# Mutating a nanobody against a DUF4440 domain-containing protein

Target, a DUF4440 domain-containing protein: MTSTDSTTSAPDAALAAVAALPARIVAAWADHDADRFADVFAEDGTMILPGLFRKGRENIRTHMAAAFAGPYKGTRVIGSPIDARLLGDGIALLITEGGILAPGETEASGDGAVRASWLAVEQDGQWRLAAYQNSPRGND

Starting nanobody, numbered sequentially along its chain: EVQLVESGGGLVQPGRSLTLSCAASGFTVSNWYMGWYRQAPGKQRELVAAIYGGGINYADSVKGRFTISRDNAKNSIYLQMNSLRPEDTALYYCAAKRILFDDVYWGQGTQVTVSS

Structure prediction before any mutation:
């Protein structure tokens, strides 16, 4: 067995890298930078929001550029890991709670408060999103 | 059922003012993205003003002349249009969406005509 097997330090490093993915999205959103947002996704990654499906980094970029010029203008997002686990070599599932912050607000509320699943894959030493999906939390 | 009913359009002279109202039913405007859009003949529908939470956005062409506001008690939004110009002539639509949902709800529109 190689030193890259399932030792405690290797899984801990992978989960730490996966748990850092939300910070990349938060930073890109704060700058309304659709290119950096889309770069978090794998080339054929998918994004699902209620009523919306986009497949491919370029389709995600185009969608987010329009949203940052429209409904998302002035907003920020937050997301905190609430669960993270490896599903296999170079494959992880991250669950977050967070959402979209309306301009001038510090908490997500109403239909802007969500839980999200982040399916991450490691490609060429970088973790990227293969799939992202969220759902409003409701009043739980 | 979500409904948006615009009112307050009309024919006005350049330089005058007009207030548009949009009464919403079937939802509470306070947590929704609410906006005014307009469509002039032969042009695409464009954003005029939007309000979401504490944030307000205006199209560059109306900044300093138009003011959007929200009255949660009347479940309505308004557009105060000052210093009207002929180029503001358009059919004005109220729009509403939940921020993370793709669907947009539209009213039927109210006509604003700015002419001598």
């Amino acid at each position: 067995m190689t030193s890259t097997d399932s030792t405690t330090s290797a899984p801990d490093a992978a989960l730490a890298a996966v748990a850092a993915l939300p910070a990349r999205i938060v930073a890109a959103w704060a700058d309304h930078d659709a290119d950096r947002f889309a770069d978090v996704f794998a080339e054929d990654g998918t994004m699902i929001l209620p009523g919306l499906f986009r497949k491919g980094r370029e389709n995600i970029r185009t969608h987010m550029a329009a949203a940052f010029a429209g409904p998302y203008k002035g907003t920020r997002v937050i997301g905190s890991p609430i669960d993270a686990r490896l599903l296999g070599d170079g494959i992880a599932l991250l669950i977050t709670e967070g959402g979209i912050l309306a301009p001038g607000e510090t908490e997500a509320s109403g239909d802007g408060a969500v839980r999200a699943s982040w399916l991450a894959v490691e490609q060429d030493g970088q973790w990227r999103l293969a799939a992202y999906q969220n759902s409003p939390r409701g009043n739980d | 059922e979500v409904q948006l009913v615009e009112s307050g359009g009309g024919l006005v002279q350049p330089g005058r003012s007009l207030t548009l109202s949009c009464a919403a039913s079937g939802f509470t405007v306070s947590n929704w993205y609410m906006g005014w859009y307009r469509q002039a003949p032969g042009k695409q529908r464009e954003l005029v003003a939007a309000i979401y939470g504490g944030g307000i956005n205006y199209a560059d062409s109306v900044k300093g002349r138009f003011t959007i506001s929200r009255d949660n008690a009347k479940n309505s939004i308004y557009l105060q249009m000052n210093s009207l110009r002929p180029e503001d002539t358009a059919l004005y639509y109220c729009a509403a969406k939940r921020i993370l949902f793709d669907d947009v709800y539209w009213g039927q529109g109210t006509q604003v005509t700015v002419s001598s």

All structures and binding changes described here were computed, not measured.

## 1. Y52R+I99L+D102S

With Y52R+I99L+D102S in place, the target was predicted to be engaged far worse than by the starting nanobody, which remained the baseline. Binder Tyr52 had rested on target Thr75 and Ala102, binder Ile99 on target Pro71, Tyr72 and Ile100, and binder Asp102 on target Gly51 and Leu52. The mutant could not be placed reliably, leaving the loss unexplained.

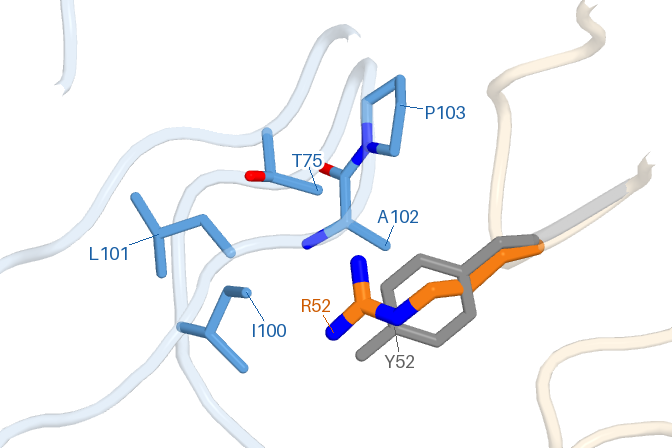
Y52R overlaid on the baseline pose (old side chain gray, new orange), with target Thr75, Ile100 and Ala102 in blue. Throughout, dashed lines are the polar contacts of just the one model drawn; the discussion ignores those that don't recur across predictions.

## 2. Y52W

Y52W was predicted to be strongly favorable for binding and became the baseline. In CDR2, the tryptophan kept tyrosine's contacts with target Thr75 and Ala102 and also reached Ile100, Leu101 and Gly112. Its larger ring probably covered this mostly nonpolar patch better, outweighing the loss of binder Arg98's salt bridge to target Asp111 and binder Gly54's backbone hydrogen bond to target Pro103.

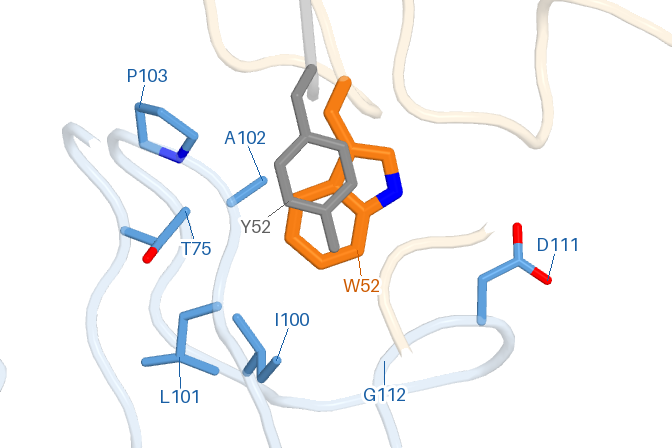
Y52W beside target Thr75, Ile100, Leu101, Ala102 and Gly112.

## 3. N31S+G53K+L100N

Predicted affinity for N31S+G53K+L100N was improved, and all three mutations were carried forward. Where glycine had made no lasting contact, binder Lys53 formed a salt bridge with target Glu105 and a hydrogen bond to the Ser109 backbone. In CDR3, Asn100 traded some of leucine's packing for hydrogen bonds to the backbone of target Asp111 and Gly112. Either set of polar contacts may have helped, while binder position 31 still only grazed the target.

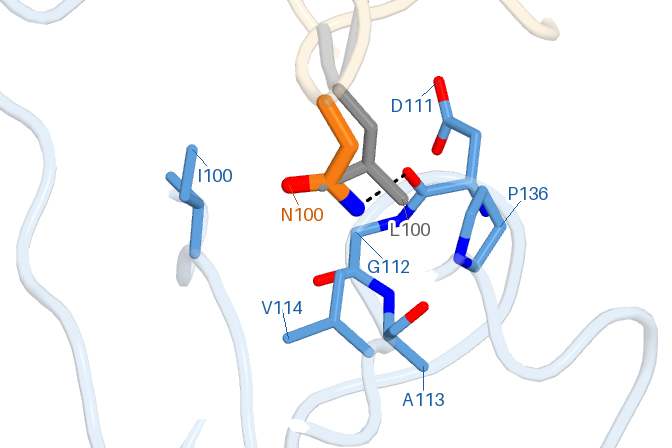
L100N beside target Asp111, Gly112 and Val114.

## 4. S31H+Y33T+I99F

With S31H+Y33T+I99F, modelled engagement fell far below the baseline, and the mutant was dropped. Binder Tyr33, in CDR1, and Ile99 had both leaned on target Pro71. Shrinking one and enlarging the other may have spoiled that fit, but no dependable pose emerged to show it.

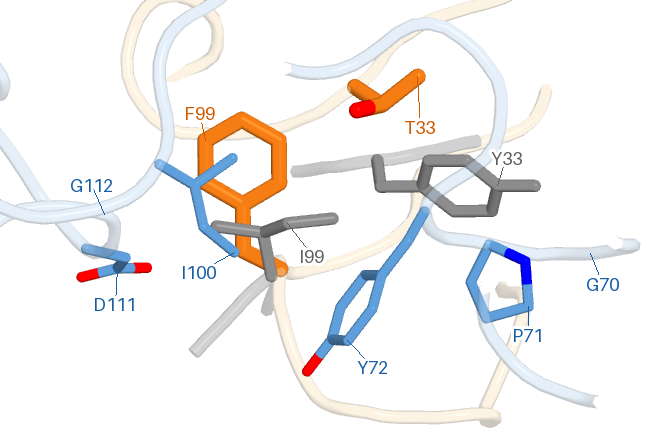
I99F and Y33T near target Pro71, Tyr72 and Ile100.

## 5. Y33F+W52Y+I99L

Y33F+W52Y+I99L was computed to be strongly unfavorable for binding, so the baseline stood. Binder Phe33 and Leu99 kept their predecessors' packing partners, but Tyr52 lost tryptophan's reach to target Ile100, Leu101, Asp111 and Gly112. Since the opposite mutation had helped greatly on its own, this reversal was the likeliest cause.

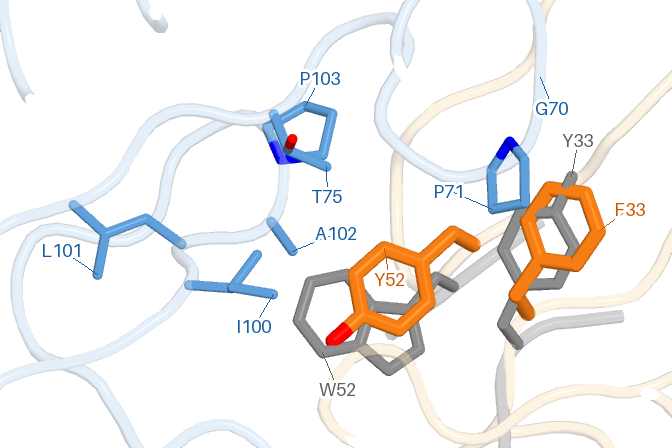
W52Y and Y33F near target Pro71, Thr75 and Ala102.

## 6. Y33W+K97A+F101S

Expected affinity for Y33W+K97A+F101S was severely compromised, and the mutant was set aside. Binder Tyr33 and Lys97 had lain against target Pro71, and binder Phe101 against target Pro50 and Pro136. Shortening two CDR3 side chains may have uncovered these prolines, although the mutant's placement was too uncertain to tell.

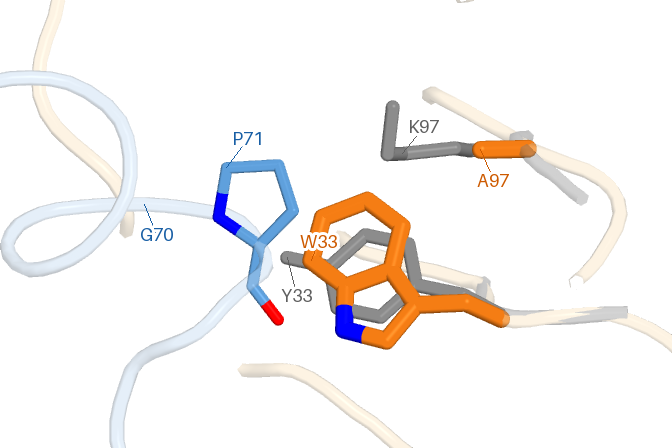
Y33W and K97A overlaid on the baseline pose, beside target Gly70 and Pro71.

## 7. Y33W+F101W+D102A

With Y33W+F101W+D102A in place, the target was predicted to be engaged better, making this the new baseline. Binder Trp33 stayed against target Pro71 and added a hydrogen bond to its backbone, while binder Trp101 kept an aromatic face on target Pro50 and Pro136. Binder Ala102 preserved aspartate's backbone hydrogen bond to target Pro50 and its packing against Gly51 and Leu52. Shedding a charge beside these nonpolar residues may have helped, but the three contributions could not be separated.

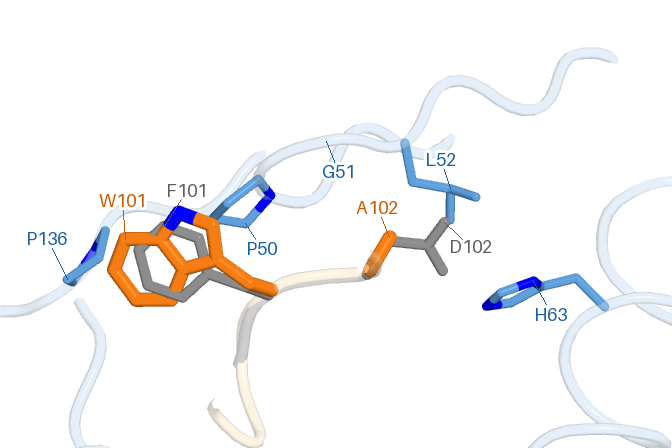
D102A and F101W beside target Pro50, Gly51, Leu52 and Pro136.

## 8. Y58K

Y58K was predicted to be roughly neutral for binding and was not kept. The backbone of Tyr58, in CDR2, had hydrogen-bonded to target Lys73, which the new lysine only brushed. That bond apparently contributed little.

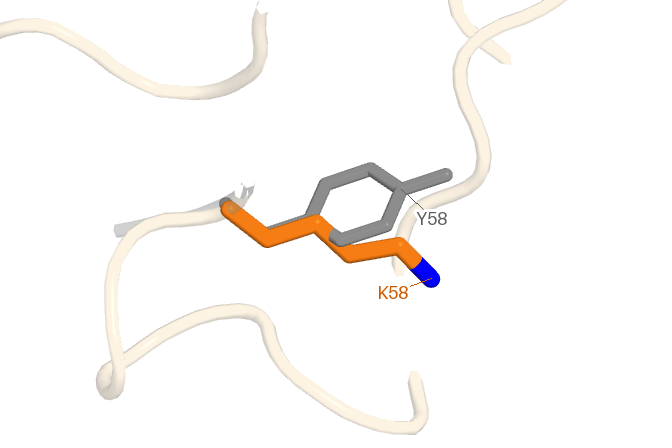
Y58K, with no target residue near enough to be drawn.

## 9. W32M+I99P+N100F

Computed affinity for W32M+I99P+N100F was greatly compromised, leaving the baseline unchanged. Binder Pro99 lost isoleucine's contacts with target Pro71, Tyr72 and Ile100. Binder Phe100 found new packing, including target Leu49 and Ile100, but gave up asparagine's hydrogen bonds, and binder Met32 lost a faint contact with target Asp111. The added nonpolar contact seemingly could not offset the disruption of CDR3.

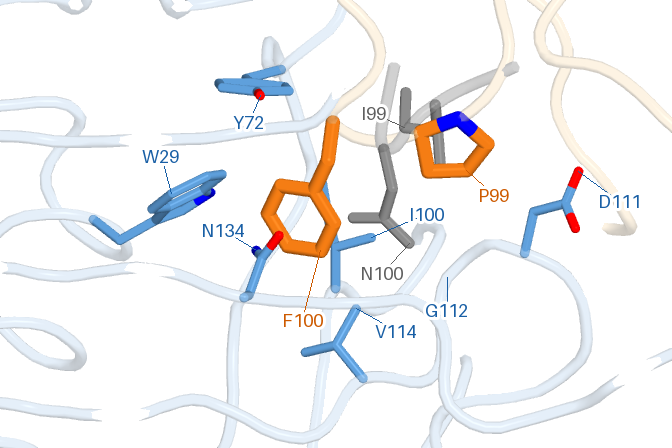
N100F and I99P near target Tyr72, Ile100, Asp111 and Val114.

## 10. W33Y+N100L+A102E

With W33Y+N100L+A102E, predicted engagement was far worse than for the baseline, which was retained. No trustworthy pose was found. The mutations removed the side chains that had hydrogen-bonded to the backbone of target Pro71, Asp111 and Gly112, and returned a negative charge to binder position 102. Any of these changes could have contributed.

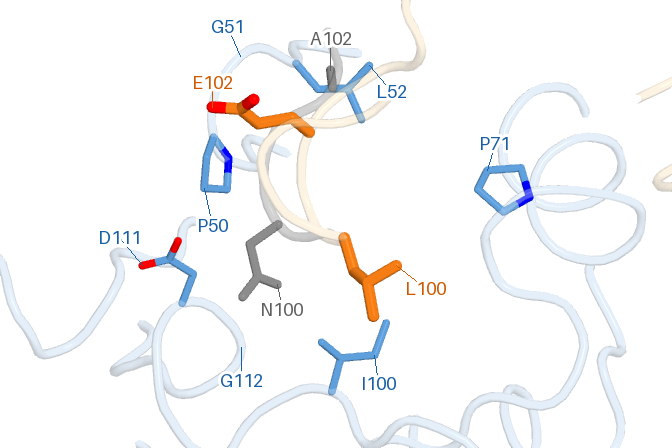
N100L and A102E near target Pro50, Leu52, Asp111 and Gly112.

## 11. W33I+Y58W+A102W

W33I+Y58W+A102W was modelled as highly unfavorable for binding and was discarded. Isoleucine could not supply binder Trp33's hydrogen bond to target Pro71, and tryptophan may have been too bulky where alanine had met target Gly51 and Leu52. Without a reliable structure, both explanations remained guesses.

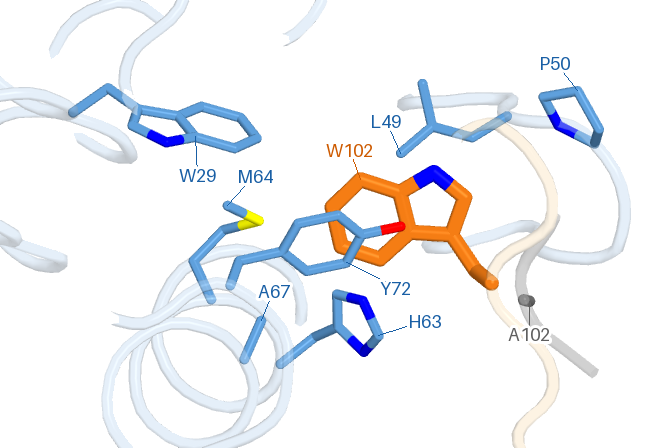
A102W near target Leu49, Pro50, His63 and Met64.

## 12. G55A+N100L+W101S

Predicted affinity for G55A+N100L+W101S was compromised, so the baseline held. Binder Ala55 gained packing against target Pro103, but binder Leu100 shifted to target Tyr72 and Ile100 without asparagine's hydrogen bonds, and binder Ser101 scarcely reached target Pro50. Binder Ile99 also slipped off target Pro71 and Tyr72, suggesting a wider loosening of CDR3.

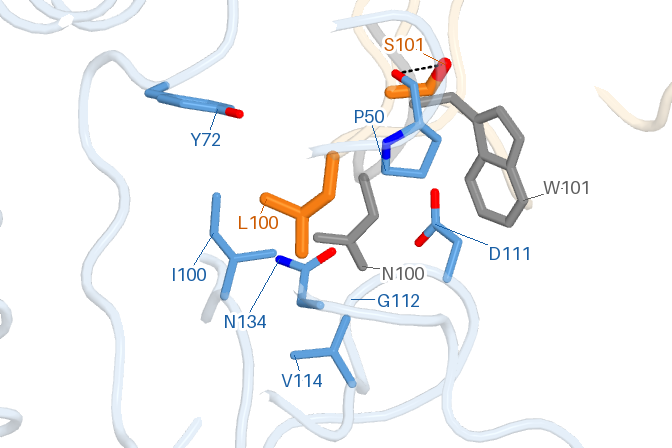
N100L and W101S near target Pro50, Tyr72 and Ile100.

## 13. S31K+K53S+I99Y

With S31K+K53S+I99Y in place, the target was expected to be engaged far worse, and the baseline was kept. Serine could not reproduce binder Lys53's salt bridge to target Glu105, and tyrosine may have overfilled the space occupied by binder Ile99. The mutant had no convincing pose in which to check this.

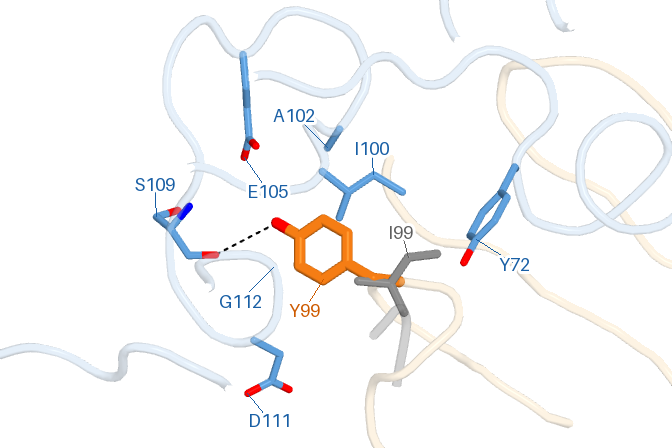
I99Y near target Tyr72, Ile100 and Asp111.

## 14. S31E+W52M+I99H

S31E+W52M+I99H was predicted to be very unfavorable for binding and was not adopted. Binder Trp52 and Ile99 had both pressed against target Ile100. A flexible methionine and a polar histidine plausibly weakened this nonpolar cluster, though their contacts could not be established.

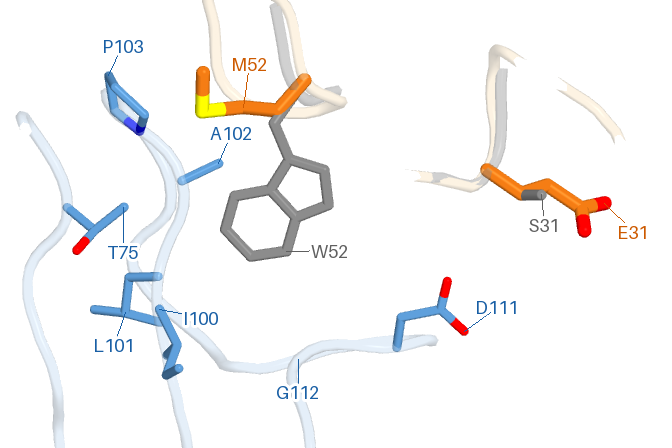
W52M and S31E overlaid on the baseline pose, near target Thr75, Ile100 and Asp111.

## 15. G54S+G55A+W101D

Modelled affinity for G54S+G55A+W101D was compromised, and the baseline stayed. Binder Ser54 grazed target Ala102 and Pro103, and binder Ala55 settled against that proline. Binder Asp101 still met target Pro50 but lost Pro136, suggesting that a small charged group suited these prolines less well than an aromatic ring.

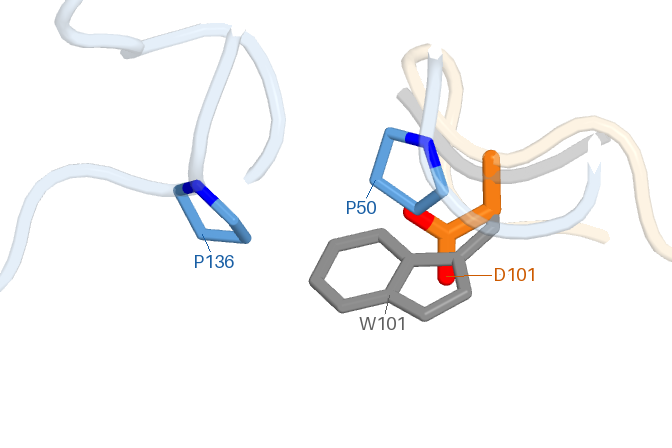
W101D beside target Pro50 and Pro136.

## What this target wants from a binder

The best design was mutant 7, carrying N31S+Y33W+Y52W+G53K+L100N+F101W+D102A. It had a confidently modelled interface and was predicted to bind far better than the starting nanobody.

Final sequence: EVQLVESGGGLVQPGRSLTLSCAASGFTVSSWWMGWYRQAPGKQRELVAAIWKGGINYADSVKGRFTISRDNAKNSIYLQMNSLRPEDTALYYCAAKRINWADVYWGQGTQVTVSS

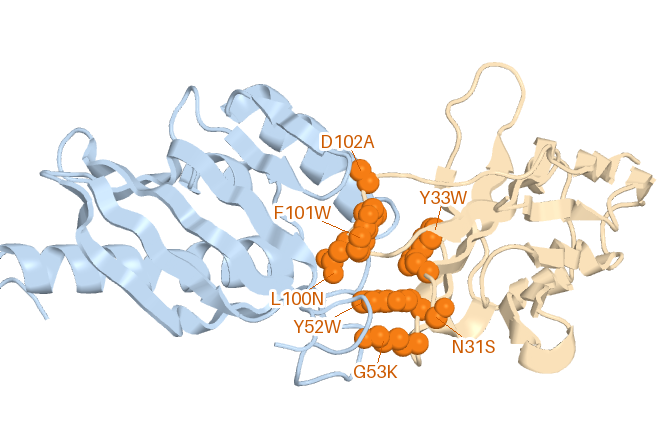
The final complex, with the target pale blue, the binder pale orange and the mutated side chains as orange spheres.

The predictions most clearly favored tryptophan at binder position 52, covering the patch around target Thr75, Ile100 and Ala102. This was the only gain traced to a single mutation.

Combined mutations suggested aromatic rings against the target's prolines, with binder Trp33 on Pro71 and binder Trp101 on Pro50 and Pro136, along with isoleucine at binder position 99 and a small, uncharged residue at 102. They also favored well-matched polar groups: binder Lys53 facing target Glu105, and binder Asn100 facing the backbone of target Asp111 and Gly112.

The predictions argued against smaller residues at binder position 52, nonaromatic ones at 33 or 101, and nonpolar ones at 100. They also favored leaving binder Ile99 alone: every mutant that replaced it fared far worse, although each carried other mutations too.